# Tuning an antibody Fv against an HxlR-family regulator

The most distinctive residue at this site on the target, a bacterial HxlR-family transcriptional regulator, is a loop arginine that the starting antibody meets with heavy-chain aspartates.

Target: MAHDESPHDGWHCPAERTLEFLSGKWRPMVIYWLMDGPLRFNALQRRLGGVTHRTLSKTLKEMESDGLLSRRDYGEIPPRVDYSLTEKGRSLRPVLEAMAAWAEAGR

Starting Fv: VH: EVQLVQSGAEVKKPGASVKVSCKASGYTFTDDHIYWVRQAPGQGLEWIGEIDPLTGKTNFNEKFKSRATLTVDTSTSTAYLELSSLRSEDTAVYYCARGDFILYWGQGTLVTVSS VL: DIQMTQSPSSLSASVGDRVTITCKASQNIYDLLAWFQQKPGKAPKGLIYSANKLASGVPSRFSGSGSGTDFTLTISSLQPEDFATYYCQQAFSDHRTFGQGTKVEIK

That arginine is target R40. The site also offers basic R46, R54, K58, K61 and R71, acidic D73, and a nonpolar loop, I77 to P79. Numbering runs sequentially along each chain and follows no antibody scheme. All structures and outcomes here are computed predictions, untested by experiment.

## Heavy-chain D100M + light-chain K53R

For this variant, the predicted strength of binding shrinks sharply. Heavy-chain D100 forms a salt bridge with target R40, while light-chain K53 only grazes target D73. The variant has no reliable pose. Losing the carboxylate is the likely cause, though neither swap is tested alone.

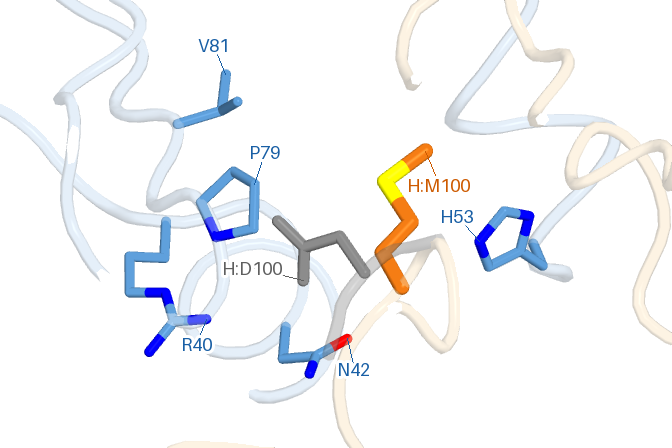
Heavy-chain D100M laid onto the earlier pose near target R40 and N42, with the old side chain gray, the new one orange and target residues blue. The close-ups each come from a single predicted structure, whose polar contacts are dashed; the discussion ignores those that don't recur across predictions.

## Heavy-chain H33F + light-chain Y30F

This mutant should bind about as well as the running best, so the starting design stays. Heavy-chain F33 rests on target N42 as histidine does, and light-chain F30 still lies against target K58 and K61. A ring without polar groups seems sufficient at both positions.

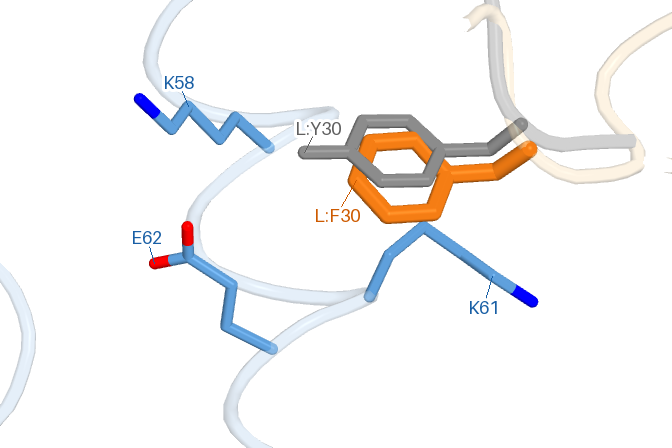
Light-chain Y30F beside target K58, K61 and E62.

## Heavy-chain D100E + light-chain S50E

Modeling suggests that the binder gains affinity, and both swaps carry forward. In CDR-L2, light-chain S50 hardly reaches target R71, whereas E50 bridges to K61 and R71, despite the like charge of target D73 nearby. Light-chain D31 gives up its own bridge to R71. Heavy-chain E100 trades the target R40 bridge for packing against F41. Putting an acid between basic residues plausibly helps, but the credit cannot be split.

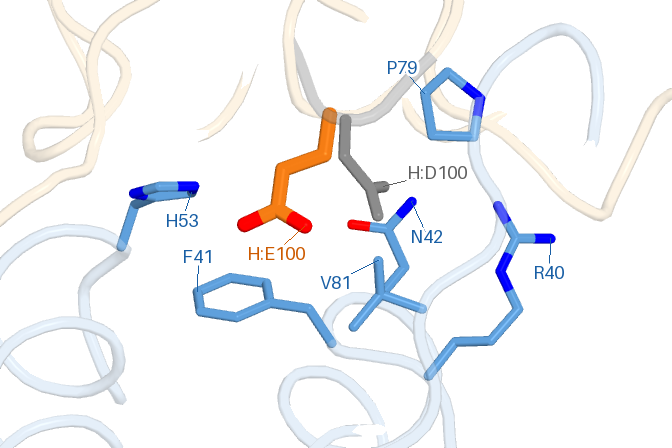
Heavy-chain D100E near target R40, F41 and N42.

## Heavy-chain L103V + light-chain Y49W

The binding prediction is essentially no change, and neither swap is kept. Light-chain W49, in the framework, loses tyrosine's hydrogen bond to target D73 but extends its packing to V81. The shorter heavy-chain V103 lets go of target P79, which heavy-chain Y104 picks up. These trades may cancel.

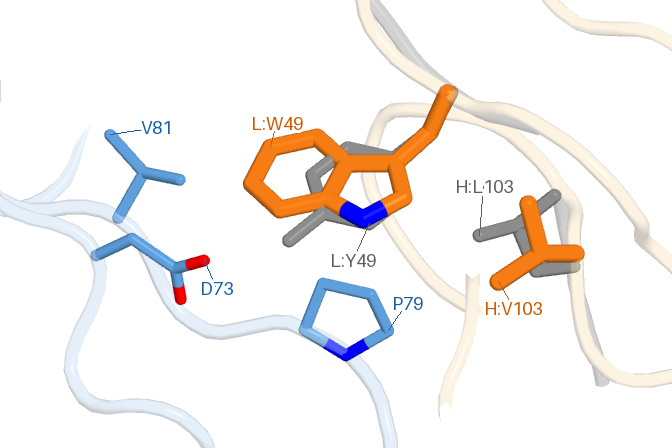
Light-chain Y49W + heavy-chain L103V with target D73, P79 and V81.

## Heavy-chain Y104D + light-chain Y30L

For this pair, computed binding strength falls steeply. In the running best, heavy-chain Y104 covers target I77 and light-chain Y30 lies along target K58 and K61. The variant cannot be placed with confidence. Aspartate is probably a poor partner for isoleucine, and leucine lacks the flat face that tyrosine and phenylalanine offer the lysine stems.

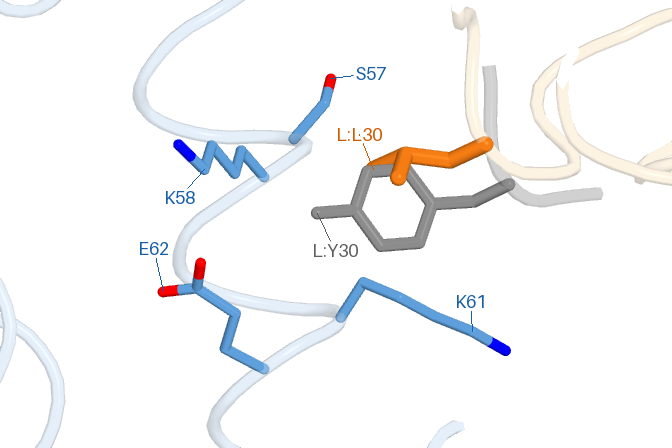
Light-chain Y30L beside target K58 and K61.

## Light-chain K53R + S56A + S93D

This mutant should bind more avidly than the running best, and it takes over that role. In CDR-L3, light-chain S93 only brushes the target, while D93 lies against R54 and forms a salt bridge with it. Light-chain R53 keeps lysine's bridge to target D73, and light-chain A56 stays on target I77. The new charge pair is the most visible explanation, although it is not isolated.

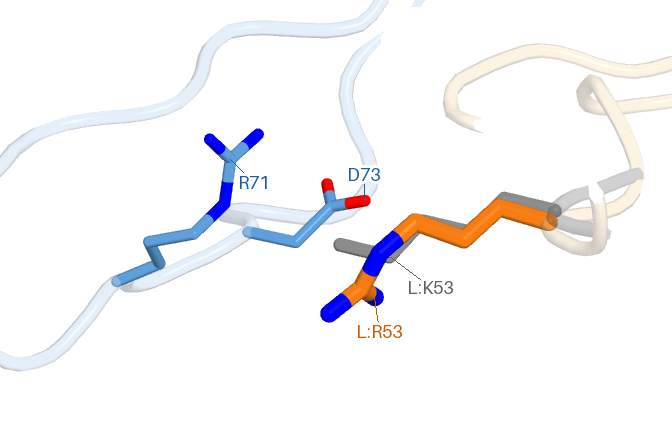
Light-chain K53R with target R71 and D73.

## Light-chain D31Q + F92W

Modeling suggests that the binder loses a great deal of affinity. Light-chain D31 pairs with target K61, and light-chain F92 sits against target R54, S57 and K58, with backbone hydrogen bonds to H53 and S57. No dependable pose survives the swaps. Glutamine removes a charge, and tryptophan may be too bulky for that helix face.

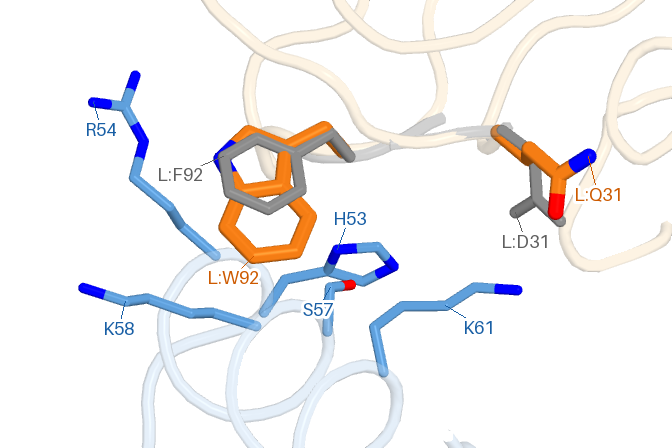
Light-chain F92W + D31Q laid onto the earlier pose near target R54, S57, K58 and K61.

## Light-chain Q27H + Y49R + R96F

The computed call is a large loss. Light-chain R49 gains a salt bridge with target D73, but gives up tyrosine's packing on D73 and P79 and brings positive charge near R71. Light-chain F96 loses arginine's hydrogen bond to target H53, and light-chain H27 drops a faint contact with target R54. The new bridge apparently cannot pay for all that.

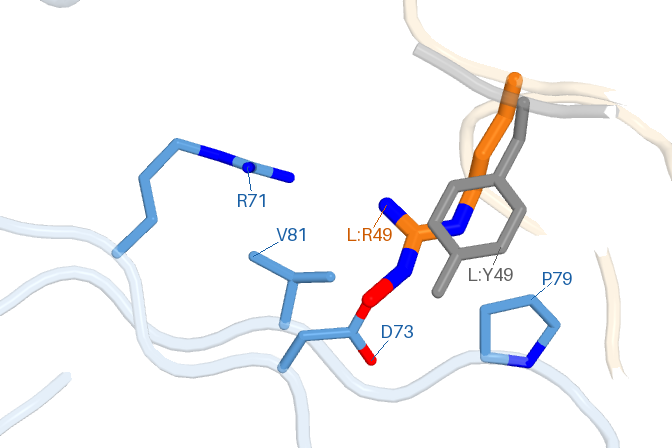
Light-chain Y49R among target R71, D73, P79 and V81.

## Heavy-chain T30D + light-chain A91T + D93K

For this variant, predicted binding strength shrinks. Light-chain K93 loses the bridge to target R54, as one would expect from reversing the charge. Heavy-chain D30 keeps the backbone hydrogen bond to target R46, and light-chain T91 remains marginal. The pose also shifts, taking heavy-chain L103 and Y104 off target P79, so the damage may be spread around.

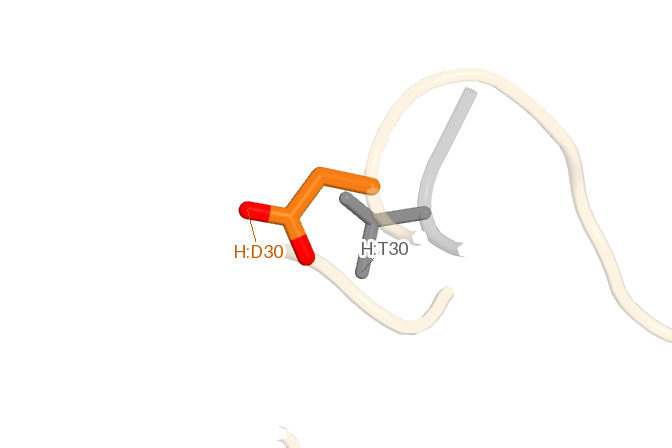
Heavy-chain T30D, with no target residue near enough to draw.

## Light-chain A91S + H95Y

This mutant should bind more tightly than the running best, and both swaps are kept. Local contacts do not explain why: light-chain position 91 still skims target H53 and S57, and position 95 has no lasting contact either way. The effect may be indirect, since heavy-chain F101 now meets target P79 and V81, while heavy-chain Y104 leaves P78 and P79.

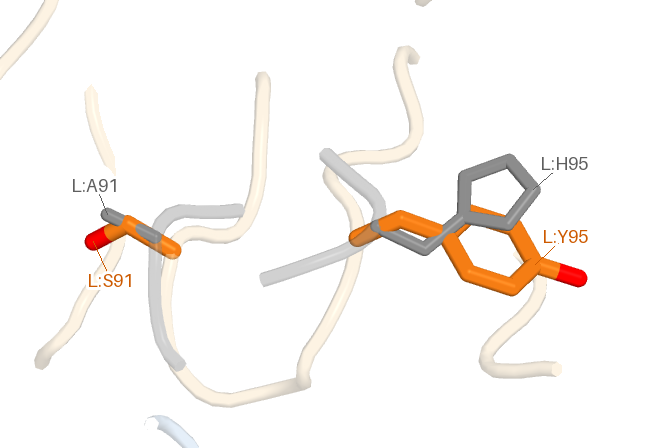
Light-chain A91S + H95Y, with no target residue near enough to draw.

## Light-chain L32P + Y49S + D93S

Modeling points to a severe drop in affinity. In the running best, light-chain L32 leans on target K61, light-chain Y49 engages target D73 and P79, and light-chain D93 bridges to target R54. The variant has no trustworthy pose. The serines remove a ring and a charge, and proline may distort CDR-L1, so any of the swaps could be responsible.

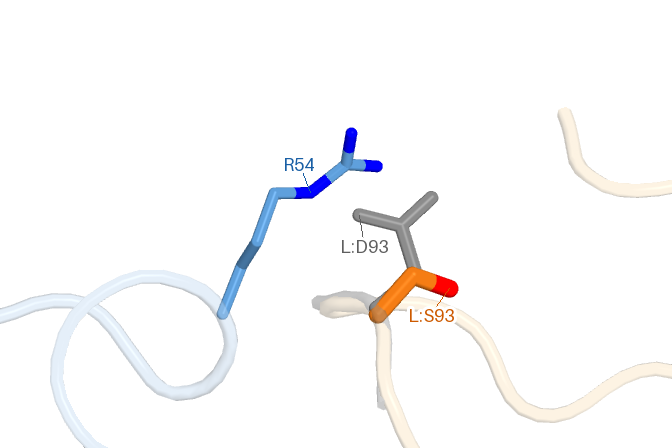
Light-chain D93S beside target R54.

## Heavy-chain D52W + L103A

The prediction here is a heavy loss. Heavy-chain D52 in CDR-H2 pairs with target R46, and heavy-chain L103 touches target P79. With both replaced, the Fv's placement is uncertain. Tryptophan puts neutral bulk where an acid meets arginine, and alanine is probably too short to reach the proline.

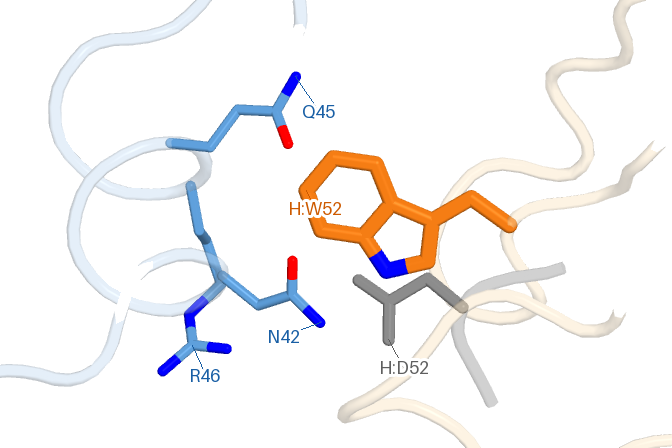
Heavy-chain D52W near target N42, Q45 and R46.

## Heavy-chain D52S + light-chain Y30S + F92W

For this combination, expected binding strength plunges. Heavy-chain S52 loses the bridge to target R46, and light-chain S30 loses tyrosine's hold on target K58, K61 and E62. In a shifted pose, light-chain W92 packs against target R54 and hydrogen-bonds to it backbone to backbone, but leaves S57 and K58. Both small and large replacements for heavy-chain D52 now accompany losses, hinting that its charge matters.

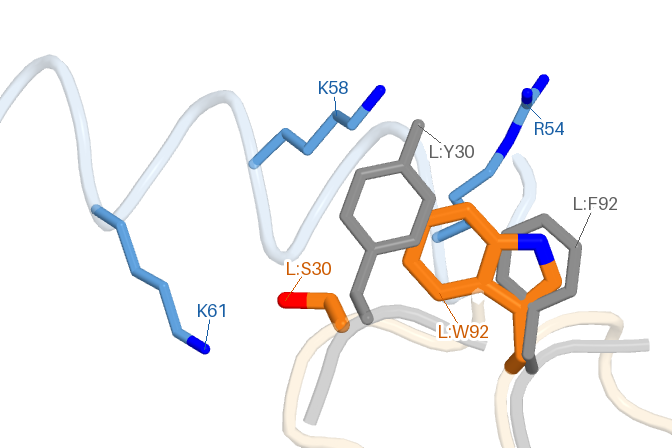
Light-chain F92W + Y30S near target R54, K58 and K61, with the old binder laid onto the new pose.

## Light-chain R53Y + A55M + S91N

This mutant should bind more avidly than the running best, and it replaces it. Light-chain M55 reaches target P79, which alanine does not, while heavy-chain F101 and L103 come off that proline. Light-chain Y53 gives up the bridge to target D73 but removes a positive charge beside R71. Light-chain N91 stays peripheral. Elsewhere, heavy-chain D31 gains a bridge to target R40. New packing and reduced repulsion at R71 may both contribute.

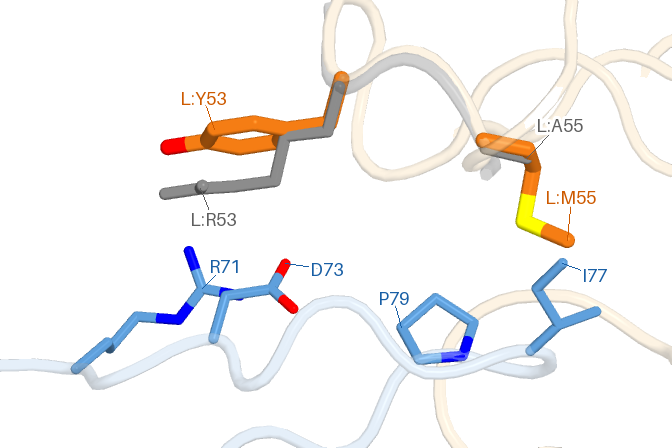
Light-chain R53Y + A55M with target R71, D73, I77 and P79.

## Heavy-chain D32W + light-chain L32G

Modeling suggests that the binder loses affinity. In CDR-H1, heavy-chain W32 lies against target R40 and R80 in place of aspartate's salt bridge, and heavy-chain D31 loses its R40 bridge too. Light-chain G32 has no side chain to lean on target K61. Packing seems a poor substitute for charge at R40, though the glycine may share the blame.

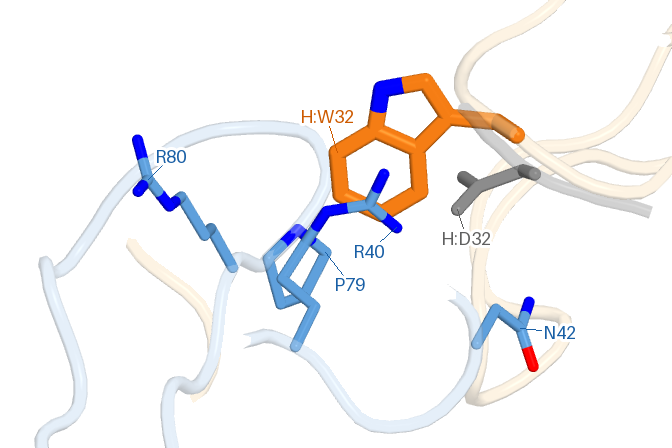
Heavy-chain D32W near target R40, N42 and R80.

## Heavy-chain Y104A + light-chain D31A

The computed call for these alanines is a loss. Heavy-chain A104 still touches target P78 but no longer reaches I77, and light-chain A31 forfeits the bridge to target K61. Heavy-chain F101 and L103 return to target P79, apparently without making up the difference.

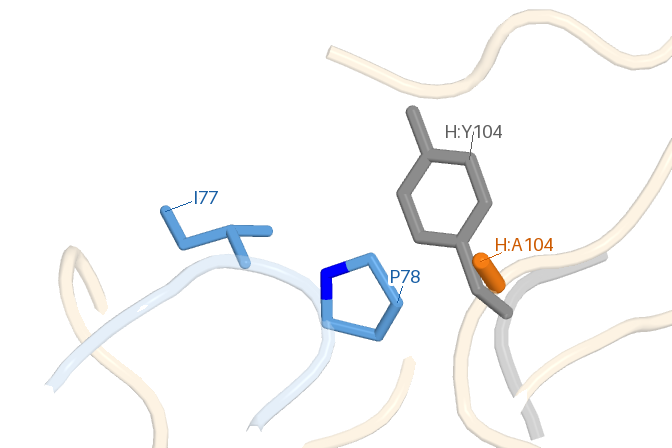
Heavy-chain Y104A beside target I77 and P78.

## Light-chain M55I + F92Y

For this variant, predicted binding weakens. Light-chain I55 still meets target P79, and light-chain Y92 still covers target R54, S57 and K58, so the contacts do not explain the result. Isoleucine's branching or tyrosine's hydroxyl may fit less well, but that is a guess.

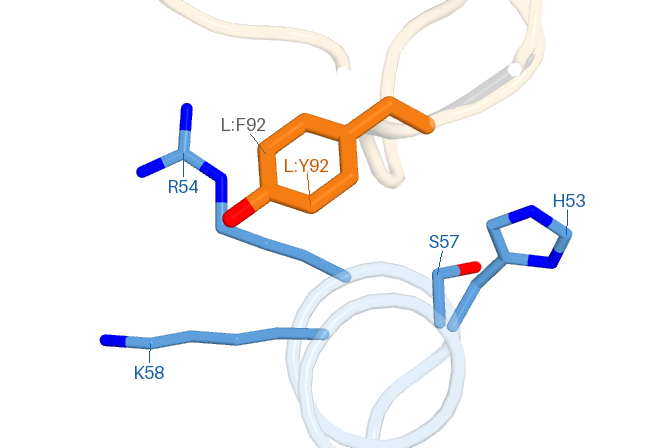
Light-chain F92Y with target H53, R54, S57 and K58.

## Light-chain Y53R + N91S + D93S

This mutant should bind less avidly than the running best. Light-chain R53 puts positive charge back beside target R71, this time without a bridge to D73. Light-chain S93 loses the bridge to target R54, while light-chain S91 changes little locally. Both charge changes plausibly work against a basic surface.

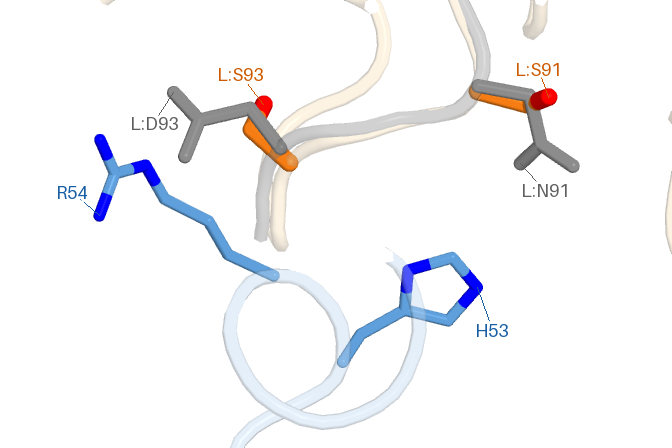
Light-chain D93S + N91S near target H53 and R54.

## The overall best design

The best design is the one reached with light-chain R53Y + A55M + S91N. Relative to the start, it carries heavy-chain D100E and light-chain S50E + K53Y + A55M + S56A + A91N + S93D + H95Y. It is predicted to bind far better than the starting Fv, with a confidently modelled interface.

Final Fv: VH: EVQLVQSGAEVKKPGASVKVSCKASGYTFTDDHIYWVRQAPGQGLEWIGEIDPLTGKTNFNEKFKSRATLTVDTSTSTAYLELSSLRSEDTAVYYCARGEFILYWGQGTLVTVSS VL: DIQMTQSPSSLSASVGDRVTITCKASQNIYDLLAWFQQKPGKAPKGLIYEANYLMAGVPSRFSGSGSGTDFTLTISSLQPEDFATYYCQQNFDDYRTFGQGTKVEIK

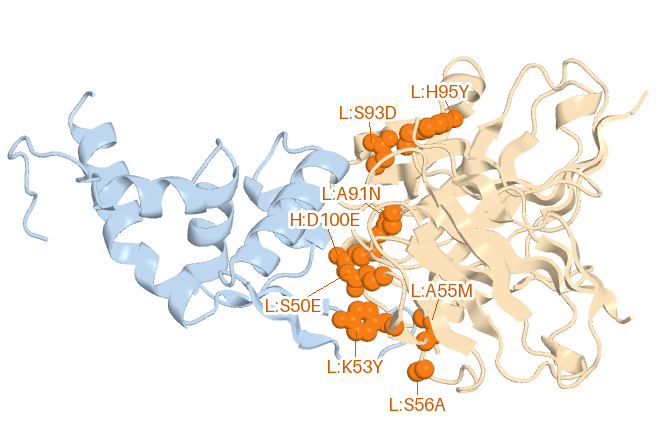
The final complex, with the target pale blue, the binder pale orange and side chains that differ from the start as orange spheres.

## What this target wants

Above all, the predictions favor acids facing the target's basic residues. In the final model, heavy-chain D31, D32 and E100 pair with target R40, and heavy-chain D52 with target R46. Light-chain D31 and E50 meet target K61, with E50 also reaching R71, and light-chain D93 holds target R54.

They also favor rings and nonpolar side chains around those charges. Against the target helix from H53 to E62, that means tyrosine or phenylalanine at light-chain 30, leucine at 32 and phenylalanine at 92, with light-chain R96 hydrogen-bonding to target H53. The target's I77 to P79 loop is covered by heavy-chain I102 and Y104, light-chain M55 and A56, and an aromatic at light-chain 49.

The predictions argue against removing those acids, shrinking those rings, enlarging light-chain F92, or adding positive charge near target R54 or R71. Every variant combines swaps, so preferences at individual positions remain inferences.